The target is a DUF2442 domain-containing protein from Acidobacteriota: MIKIIEARALSPYRLYVKFSDGEEGEIDLSALAGQGVFAAWNDPEFFKRVHISSTGRSLEWGNLIDLCADSLYMSLTGQSPQELFPKLAHEGMRA

The starting binder is an antibody Fv, numbered sequentially along each chain: VH: QVQLQQSGPELEKPGASVKISCKASGYTFTSHFINWVKQSHGKSLEWIGLIEPSLGVRSYNQKFRGKATLTVDKSSSTAYMDLLSLTSEDSAVYFCAREDRKDYSFDYWGSGTPVTVSS VL: DIELTQSPAIMSASPGEKVTMTCSASSSIKSVHWYQQKSGTSPKRWIYDTSNLASGVPGRFSGSGSGNSYSLTISSVEAEDDATYYCQQLSGASITFGSGTKVEIK

Backbone model:
Amino acid sequence: MIKIIEARALSPYRLYVKFSDGEEGEIDLSALAGQGVFAAWNDPEFFKRVHISSTGRSLEWGNLIDLCADSLYMSLTGQSPQELFPKLAHEGMRA
Amino acid sequence: QVQLQQSGPELEKPGASVKISCKASGYTFTSHFINWVKQSHGKSLEWIGLIEPSLGVRSYNQKFRGKATLTVDKSSSTAYMDLLSLTSEDSAVYFCAREDRKDYSFDYWGSGTPVTVSS
Amino acid sequence: DIELTQSPAIMSASPGEKVTMTCSASSSIKSVHWYQQKSGTSPKRWIYDTSNLASGVPGRFSGSGSGNSYSLTISSVEAEDDATYYCQQLSGASITFGSGTKVEIK
């Protein structure tokens, strides 16, 4: 079961993430910004406070918004964690 | 044209878990948020949470964090809600609903899934 | 969270009467949405953004209000209007419903 081991905000509505299997990348959440409950991200300090849950199984913004590791992994790789082909490591990852 | 087809009634014992499905058709599944609503005793409506189907981003009513888990399967255009550690207070009808992109009203609702928790 | 209080909880009306129900918010909000639910069925979007009728909603329905006071009016009720009406608000990450107004047509 994969886990998120590193995450940080790069700019409003963008994240860097790294997974326990070495996959890493950036995700752009700007398409959701300002929509409904995601208007909470209009405060850039709130967006920057993204953190990895205690289990490593989600990203969280306070108690309000979360994004599970599997969904994030699918968004970054286009594959389920079990279907991943070996890829050249992204910068900063070596197993 | 837009339809949200929910799974059928559930009868469960206290402490069990249940997974409710909501299959969407007649629109692009990933273009709208899916919300979940609890209706107790046929009167009160409580918002449980929502999921954005493309990226899987979620937001929950604090009351339901740890009780409900929202997921989607994009390949089948289906949203799911898991209810954990059922008690008699979880007995209700549960609806999924699509959120309009401009005004955020719930423009289409599922047929509802009755859940009865008895011992 | 913003609490929505609906009044009255239950009302009776005869065909042709005008009825008005209210939805009061515990703090100022920008708009409400209204849903109609008939016994044994799912809610239907009825009025959105305070005053816009959803597709297929009869013209005898109207919505109004601002701040923390909103209303739904039926100018001349008909037997088919027998239902419960719920208001809803969305403010930031908070989505809440009112307790409902049940309209019984005699």
């Amino acid at each position: 079961m994969i886990k998120i081991i590193e995450a940080r905000a790069l700019s409003p509505y963008r994240l860097y993430v790294k997974f326990s299997d070495g996959e890493e990348g950036e995700i752009d959440l700007s398409a959701l910004a300002g929509q409904g409950v995601f208007a909470a991200w209009n405060d850039p300090e709130f967006f920057k406070r993204v953190h990895i849950s205690s289990t490593g199984r989600s990203l969280e913004w306070g108690n309000l918004i979360d994004l599970c590791a599997d969904s994030l992994y699918m968004s970054l790789t286009g594959q389920s964690p079990q279907e991943l082909f070996p890829k050249l490591a992204h910068e900063g990852m070596r197993a | 044209q837009v339809q949200l087809q929910q799974s059928g009634p559930e009868l469960e014992k206290p402490g069990a878990s249940v997974k409710i499905s909501c299959k969407a058709s007649g629109y692009t599944f990933t273009s709208h948020f899916i919300n979940w609503v609890k209706q107790s005793h046929g009167k009160s409506l409580e918002w449980i949470g929502l999921i954005e189907p493309s990226l899987g981003v979620r937001s929950y009513n604090q009351k339901f964090r740890g009780k409900a888990t929202l997921t989607v399967d994009k390949s089948s255009s289906t949203a799911y809600m898991d209810l954990l550690s059922l008690t008699s207070e979880d007995s209700a009808v549960y609806f999924c609903a699509r959120e309009d992109r401009k005004d955020y009203s719930f423009d289409y609702w599922g047929s509802g899934t009755p859940v009865t928790v008895s011992s | 969270d913003i609490e929505l209080t609906q009044s009255p909880a239950i009302m009776s009306a005869s065909p042709g009467e005008k009825v008005t129900m209210t939805c009061s918010a515990s703090s100022s909000i920008k708009s409400v949405h209204w849903y109609q639910q008939k016994s044994g069925t799912s809610p239907k979007r009825w009025i959105y953004d305070t005053s816009n009728l959803a597709s297929g909603v009869p013209g005898r329905f109207s919505g109004s209000g601002s701040g923390n006071s909103y209303s739904l009016t039926i100018s001349s009720v008909e037997a088919e209007d027998d239902a419960t009406y719920y208001c809803q608000q969305l403010s930031g990450a908070s989505i809440t419903f009112g307790s409902g107004t049940k309209v019984e047509i005699k």

The site on the target combines hydrophobic helix residues (Leu32, Val37, Phe38, Trp41), a loop from Gly34 to Gly36, and a strand from Leu64 to Cys68. CDR-H2 makes most of the starting contacts: heavy-chain Val57 sits among the hydrophobic side chains, while Arg58 and Ser59 hydrogen-bond to the strand. Heavy-chain Phe33 and Tyr104 lie against target Gln35, and CDR-L3 meets target Gly36, Val37 and Leu64.

All structures and binding outcomes here are predictions, with no experimental measurements behind them. Each mutant is built on, and compared with, the running best.

## Mutant 1

Heavy-chain Leu55Gly with light-chain Ala93Pro is expected to be a much weaker binder. Leu55 originally grazes target Ile27, Leu29 and Leu32, and Ala93 rests on target Leu64. The mutant has no reliable docked structure. Glycine removes a hydrophobic side chain and proline constrains CDR-L3, so either could be responsible.

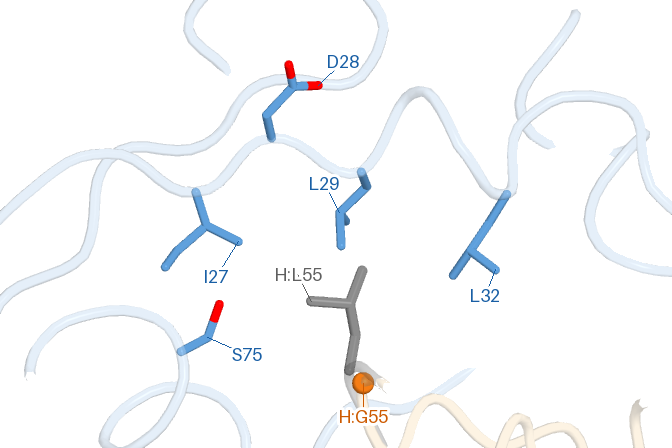
Heavy-chain Leu55Gly near target Ile27, Leu29 and Leu32, with the old side chain in gray, the new in orange and target residues in blue. These views use one predicted model apiece and draw its polar contacts as dashes; the text counts only contacts that most of the models share.

## Mutant 2

With heavy-chain Ser59Met, predicted binding is weaker. Serine hydrogen-bonds to the backbone of target Leu64; methionine gives up that bond to lie against target Val37, Phe38, Leu64 and Ile65. A small polar group apparently serves this strand better than extra hydrophobic contact.

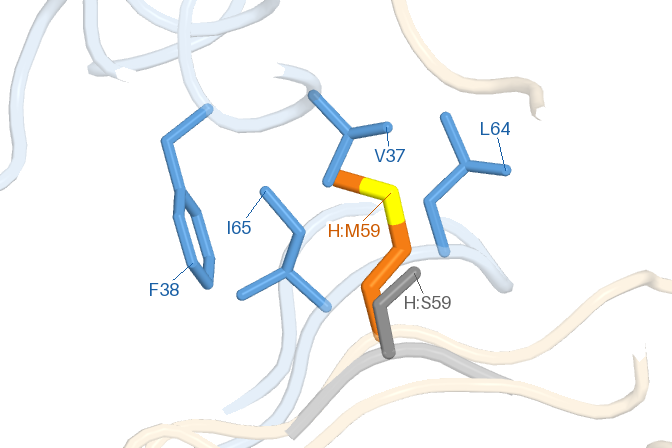
Heavy-chain Ser59Met beside target Val37, Phe38, Leu64 and Ile65.

## Mutant 3

Heavy-chain Glu52Asp and Val57Ile together weaken predicted binding. Asp52 still touches target Leu32, and Ile57 adds target Ile65 to valine's contacts, but heavy-chain Arg58 loses its close fit against target Asp66. The shorter acid or the bulkier branched residue may unsettle the loop.

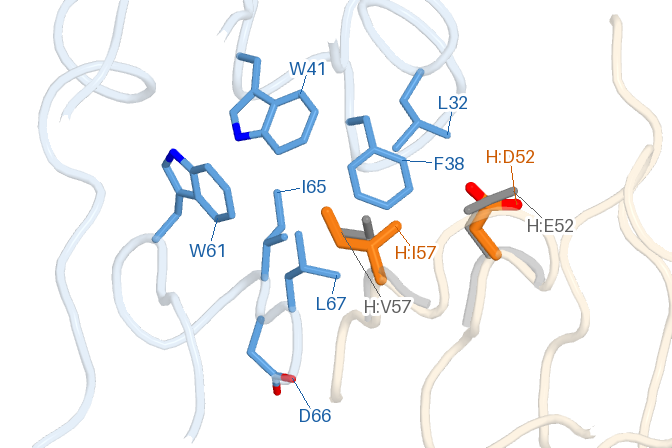
Heavy-chain Glu52Asp and Val57Ile among target Leu32, Phe38, Trp41, Ile65 and Asp66.

## Mutant 4

For heavy-chain Glu52Asn and Val57Ser with light-chain Ala93Gly, predicted binding is much weaker. The original residues cover target Leu32, Phe38, Trp41, Leu64 and Leu67; the mutant cannot be placed with confidence. All three side chains shrink, and a polar serine in the hydrophobic patch is one plausible cause.

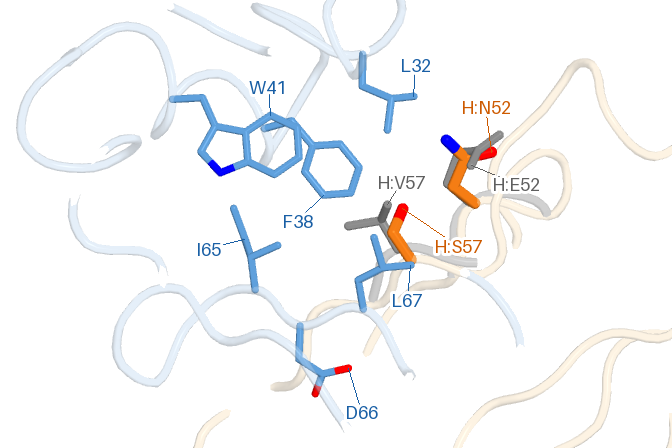
Heavy-chain Glu52Asn and Val57Ser laid onto the earlier complex, near target Leu32, Phe38, Trp41 and Leu67.

## Mutant 5

Heavy-chain Val57Leu is expected to be a stronger binder and becomes the running best. Leucine keeps target Phe38, Trp41 and Leu67 but lets go of Leu32. Heavy-chain Glu52 now reaches target Phe38, while light-chain Leu90 leaves target Gly36. Leucine branches farther from the backbone than valine or isoleucine, which may fit this aromatic patch better.

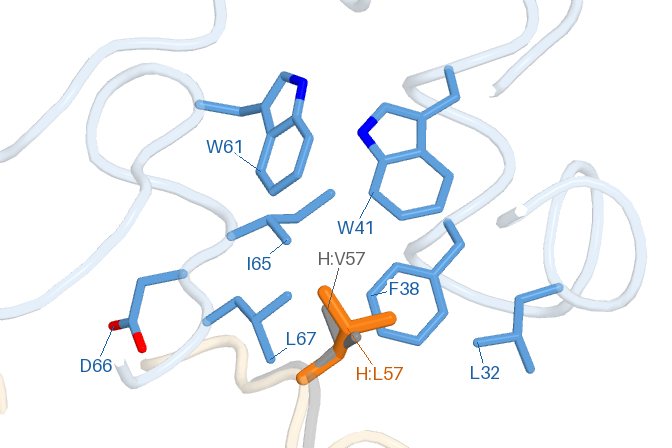
Heavy-chain Val57Leu among target Leu32, Phe38, Trp41 and Leu67.

## Mutant 6

Heavy-chain Leu55Phe with light-chain Leu90Phe strengthens predicted binding, and both are carried forward. In this background Leu55 rests only on target Ile27, whereas the phenyl ring also covers Leu29 and Leu32. Neither residue at light-chain 90 holds a steady contact. Heavy-chain Ser59 gains target Val37, and heavy-chain Tyr104 gains a hydrogen bond to the target Gly36 backbone. Broader hydrophobic coverage is a reasonable explanation, though neither mutation is tested alone.

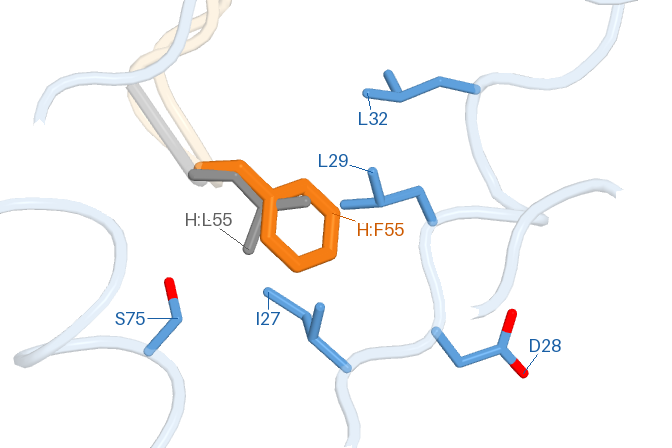
Heavy-chain Leu55Phe beside target Ile27, Leu29 and Leu32.

## Mutant 7

Predicted binding is much weaker with heavy-chain Phe55Asp. The ring that covers target Ile27, Leu29 and Leu32 is gone, and no dependable binding mode emerges. A carboxylate is probably costly to bury on this nonpolar surface, and target Asp28 nearby may repel it.

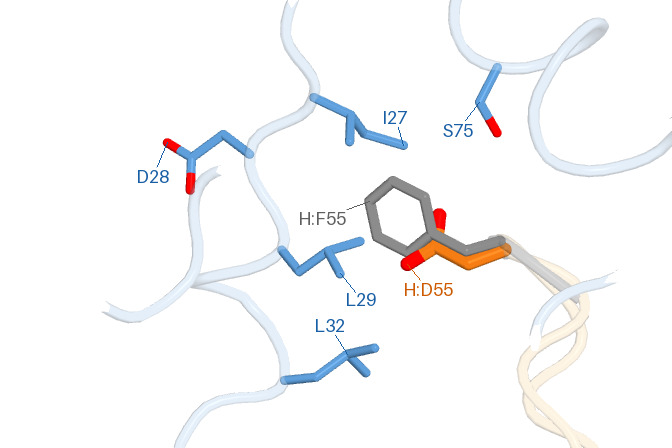
Heavy-chain Phe55Asp laid onto the earlier complex, near target Ile27, Asp28, Leu29 and Leu32.

## Mutant 8

Heavy-chain Glu52Val is expected to be a much weaker binder. Valine touches target Leu32 and Phe38 just as glutamate does. Elsewhere, heavy-chain Leu50 gains target Phe38, but heavy-chain Gln62 leaves target Asn63 and heavy-chain Tyr104 loses its bond to target Gly36. These changes hardly explain so large an effect; glutamate may help shape the binder's own loops.

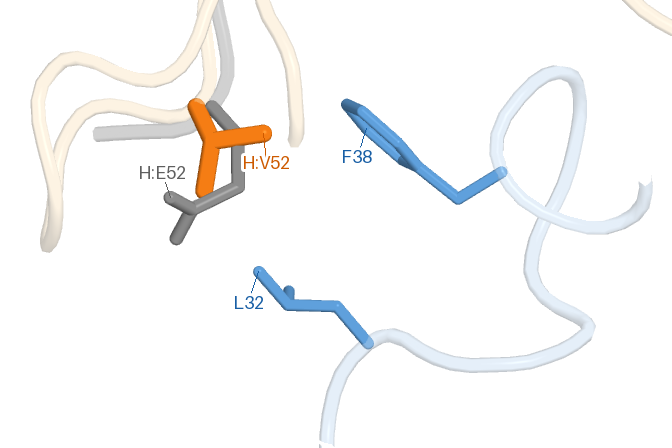
Heavy-chain Glu52Val beside target Leu32 and Phe38.

## Mutant 9

Heavy-chain Arg58Lys makes predicted binding much weaker. Arginine lies against target Asp66, forming both a salt bridge and a backbone-to-backbone hydrogen bond. With lysine, the docking is uncertain. Positive charge alone seems insufficient, perhaps because arginine's flat guanidinium group offers greater reach and more hydrogen-bond donors.

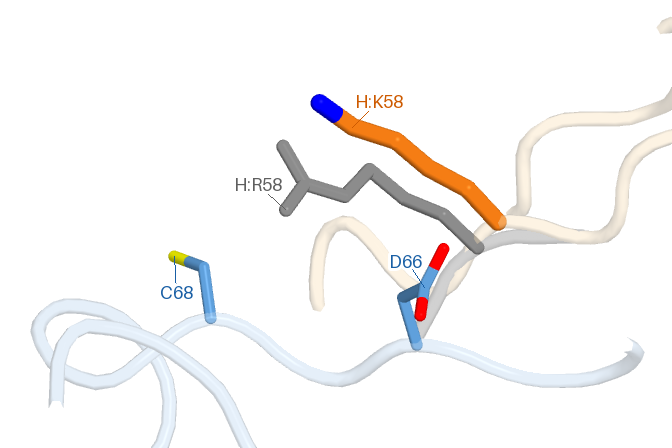
Heavy-chain Arg58Lys near target Asp66 and Cys68.

## Mutant 10

Heavy-chain Phe55Gln, Arg58Val and Arg101Thr give weaker predicted binding, and the binder shifts on the target. Gln55 trades the ring's hydrophobic contacts for a hydrogen bond to the target Asp28 backbone. Val58 gives up target Asp66, bonding instead through its backbone to Cys68 and Ser71. Position 101 only brushes target Gln35 either way. Heavy-chain Glu52 and Leu57 both leave target Phe38, and the new contacts apparently fall short of replacing the old.

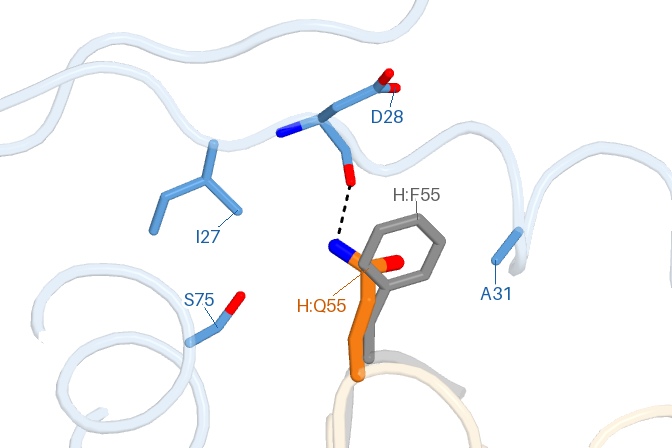
Heavy-chain Phe55Gln near target Ile27, Asp28 and Ala31, with the old binder laid onto the new arrangement.

## Mutant 11

With heavy-chain Leu50Val and Tyr104Lys plus light-chain Gly92Arg, predicted binding is much weaker. Val50 keeps target Val37, and light-chain 92 stays at the fringe of the site. Tyr104 lies along target Gln35 and Gly36 and hydrogen-bonds to the backbone of Gly34 and Gly36; lysine retains only a nonbonded contact with Gly36. Losing that grip on the loop is the likeliest cause, though it is not isolated.

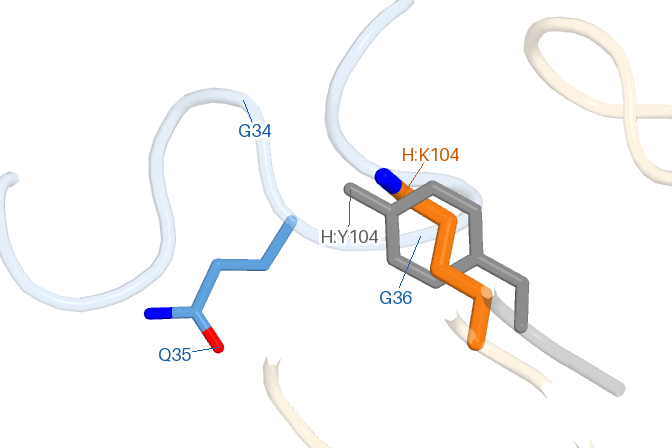
Heavy-chain Tyr104Lys beside target Gly34, Gln35 and Gly36.

## Mutant 12

Heavy-chain Glu52Phe is expected to bind much more weakly. Glutamate fits against target Leu32 and Phe38, while phenylalanine yields no trustworthy complex. Together with the valine result, this suggests that hydrophobic neighbors do not always call for a hydrophobic residue: glutamate's slender shape or polar tip may matter.

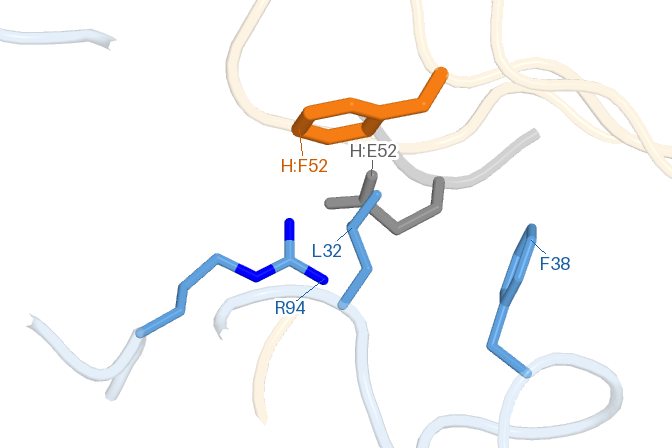
Heavy-chain Glu52Phe near target Leu32, Phe38 and Arg94.

## Mutant 13

Heavy-chain Ser59Leu with light-chain Gly92Met gives much weaker predicted binding. Ser59 touches target Val37 and bonds to the Leu64 backbone, while Gly92 only skims those residues. The mutant's placement is unresolved. Leucine, like methionine earlier, lacks serine's hydroxyl, although crowding at light-chain 92 could also contribute.

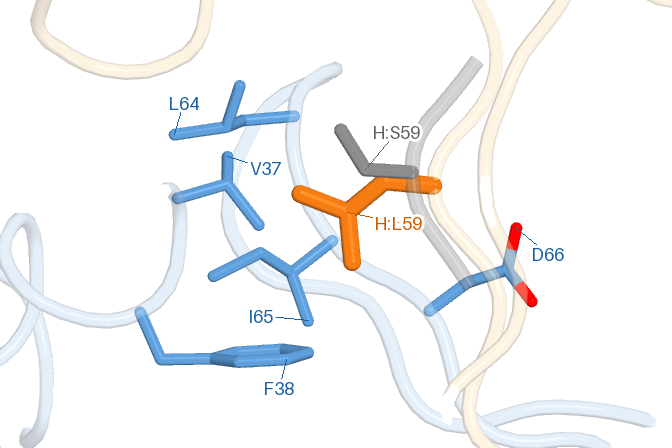
Heavy-chain Ser59Leu laid onto the earlier complex, near target Val37, Phe38 and Leu64.

## Mutant 14

Combining heavy-chain Glu52Asp, Leu57Gly and Arg58Thr is expected to make a much weaker binder. No convincing complex forms. Glycine removes the side chain nestled among target Phe38, Trp41, Trp61 and Leu67, threonine cannot form the salt bridge to target Asp66, and aspartate shortens the residue beside target Leu32. Any of these could contribute.

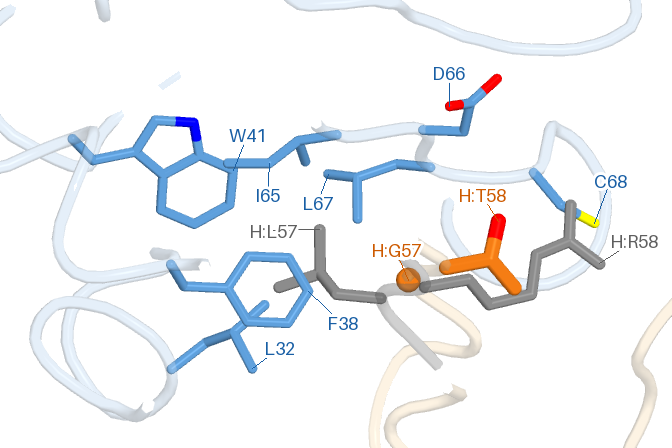
Heavy-chain Leu57Gly and Arg58Thr near target Phe38, Trp41, Asp66 and Leu67.

## Mutant 15

Heavy-chain Arg101Lys leaves predicted binding about the same, so the running best keeps arginine. Both side chains make only glancing contact with target Gln35. The substitution that is costly at heavy-chain 58 is tolerated here, presumably because no salt bridge to the target depends on it.

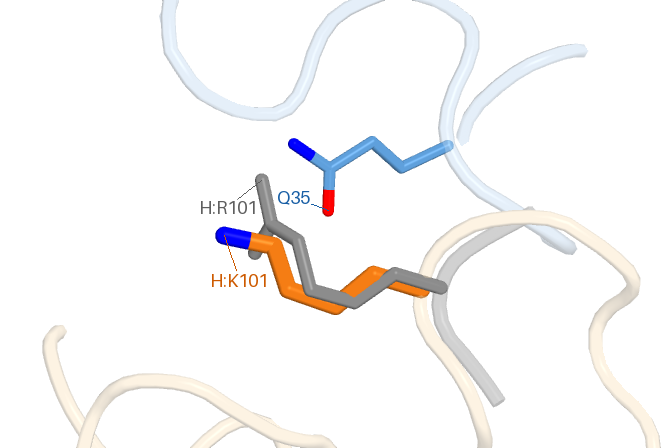
Heavy-chain Arg101Lys beside target Gln35.

## Mutant 16

Predicted binding is much weaker for heavy-chain Phe33Leu, Gly56Pro and Arg58Tyr. Beforehand, Phe33 covers target Leu32, Gln35 and Phe38, Gly56 skirts the target strand, and Arg58 pairs with target Asp66. Afterward the binder has no well-defined position. The smaller side chain, stiffened loop and missing salt bridge are all possible causes.

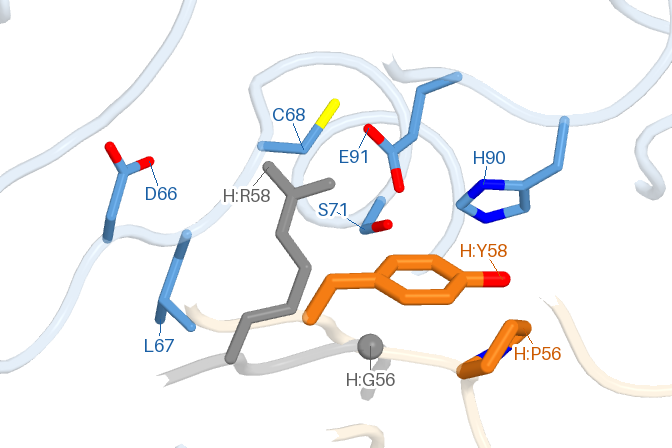
Heavy-chain Gly56Pro and Arg58Tyr near target Asp66, Leu67, Cys68 and Ser71.

## Mutant 17

Heavy-chain Phe55Trp with Arg58Pro is expected to be a much weaker binder, and its docking is unreliable. Tryptophan may be too large for phenylalanine's place on target Ile27, Leu29 and Leu32. However, proline lacks both the charge and the backbone NH available for bonding to target Asp66, so tryptophan cannot be judged separately.

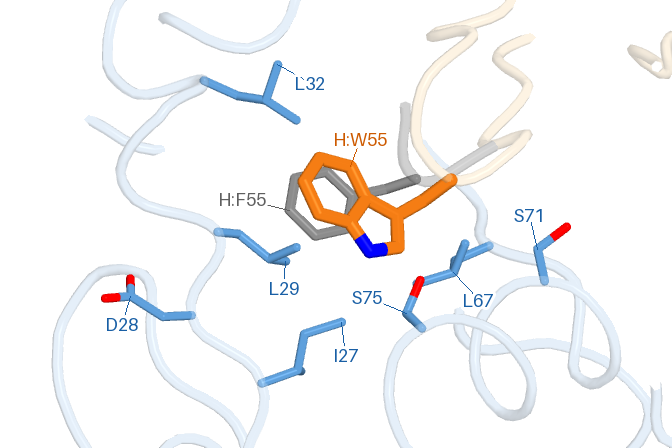
Heavy-chain Phe55Trp laid onto the earlier complex, near target Ile27, Leu29 and Leu32.

## Mutant 18

Heavy-chain Ser54Glu with light-chain Ala54Glu and Ala93Ser gives stronger predicted binding, and all three are kept. Neither position 54 has a lasting target contact before or after, and light-chain 93 still just grazes target Leu64. Heavy-chain Tyr104 even loses its bond to target Gly36. The contacts do not explain the gain.

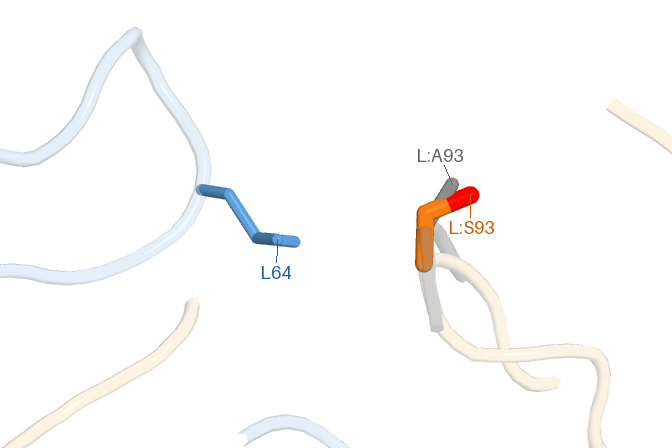
Light-chain Ala93Ser beside target Leu64.

## The final design

Mutant 18 is the best overall and is expected to be a much stronger binder than the starting antibody, with a confidently modelled interface. It carries heavy-chain Ser54Glu, Leu55Phe and Val57Leu, and light-chain Ala54Glu, Leu90Phe and Ala93Ser. In this complex, light-chain Phe90 rests against target Gly36.

Its sequence is: VH: QVQLQQSGPELEKPGASVKISCKASGYTFTSHFINWVKQSHGKSLEWIGLIEPEFGLRSYNQKFRGKATLTVDKSSSTAYMDLLSLTSEDSAVYFCAREDRKDYSFDYWGSGTPVTVSS VL: DIELTQSPAIMSASPGEKVTMTCSASSSIKSVHWYQQKSGTSPKRWIYDTSNLESGVPGRFSGSGSGNSYSLTISSVEAEDDATYYCQQFSGSSITFGSGTKVEIK

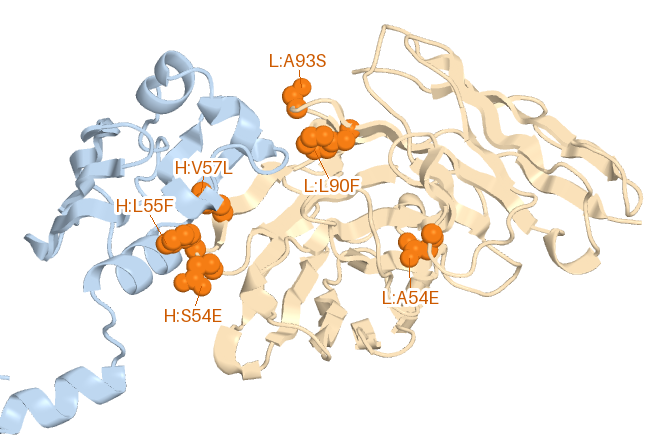
The whole final complex, with the target pale blue, the binder pale orange and side chains that differ from the start as orange spheres.

## What this target wants

The predictions favor an interface carried by CDR-H2, with well-fitted hydrophobic side chains at two heavy-chain positions. Leucine at 57 sits among target Phe38, Trp41, Trp61 and Leu67, and phenylalanine at 55 covers target Ile27, Leu29 and Leu32. Along the target strand, they favor specific polar partners: heavy-chain Arg58 for Asp66, and the small hydroxyl of heavy-chain Ser59 for the Leu64 backbone.

Heavy-chain Glu52 is best retained, although its contacts do not reveal why. Heavy-chain Phe33 and Tyr104, which cover the target loop around Gln35, also look worth keeping, but they are changed only in combinations.

Within the heavy chain, the predictions argue against an acid at 55, hydrophobic replacements at 52 or 59, and even lysine at 58. Mutants that put glycine or proline into CDR-H2 also fare poorly, though always alongside other mutations. Added contact is not enough: it seems to help when it leaves the hydrogen bonds and salt bridge to the target strand intact.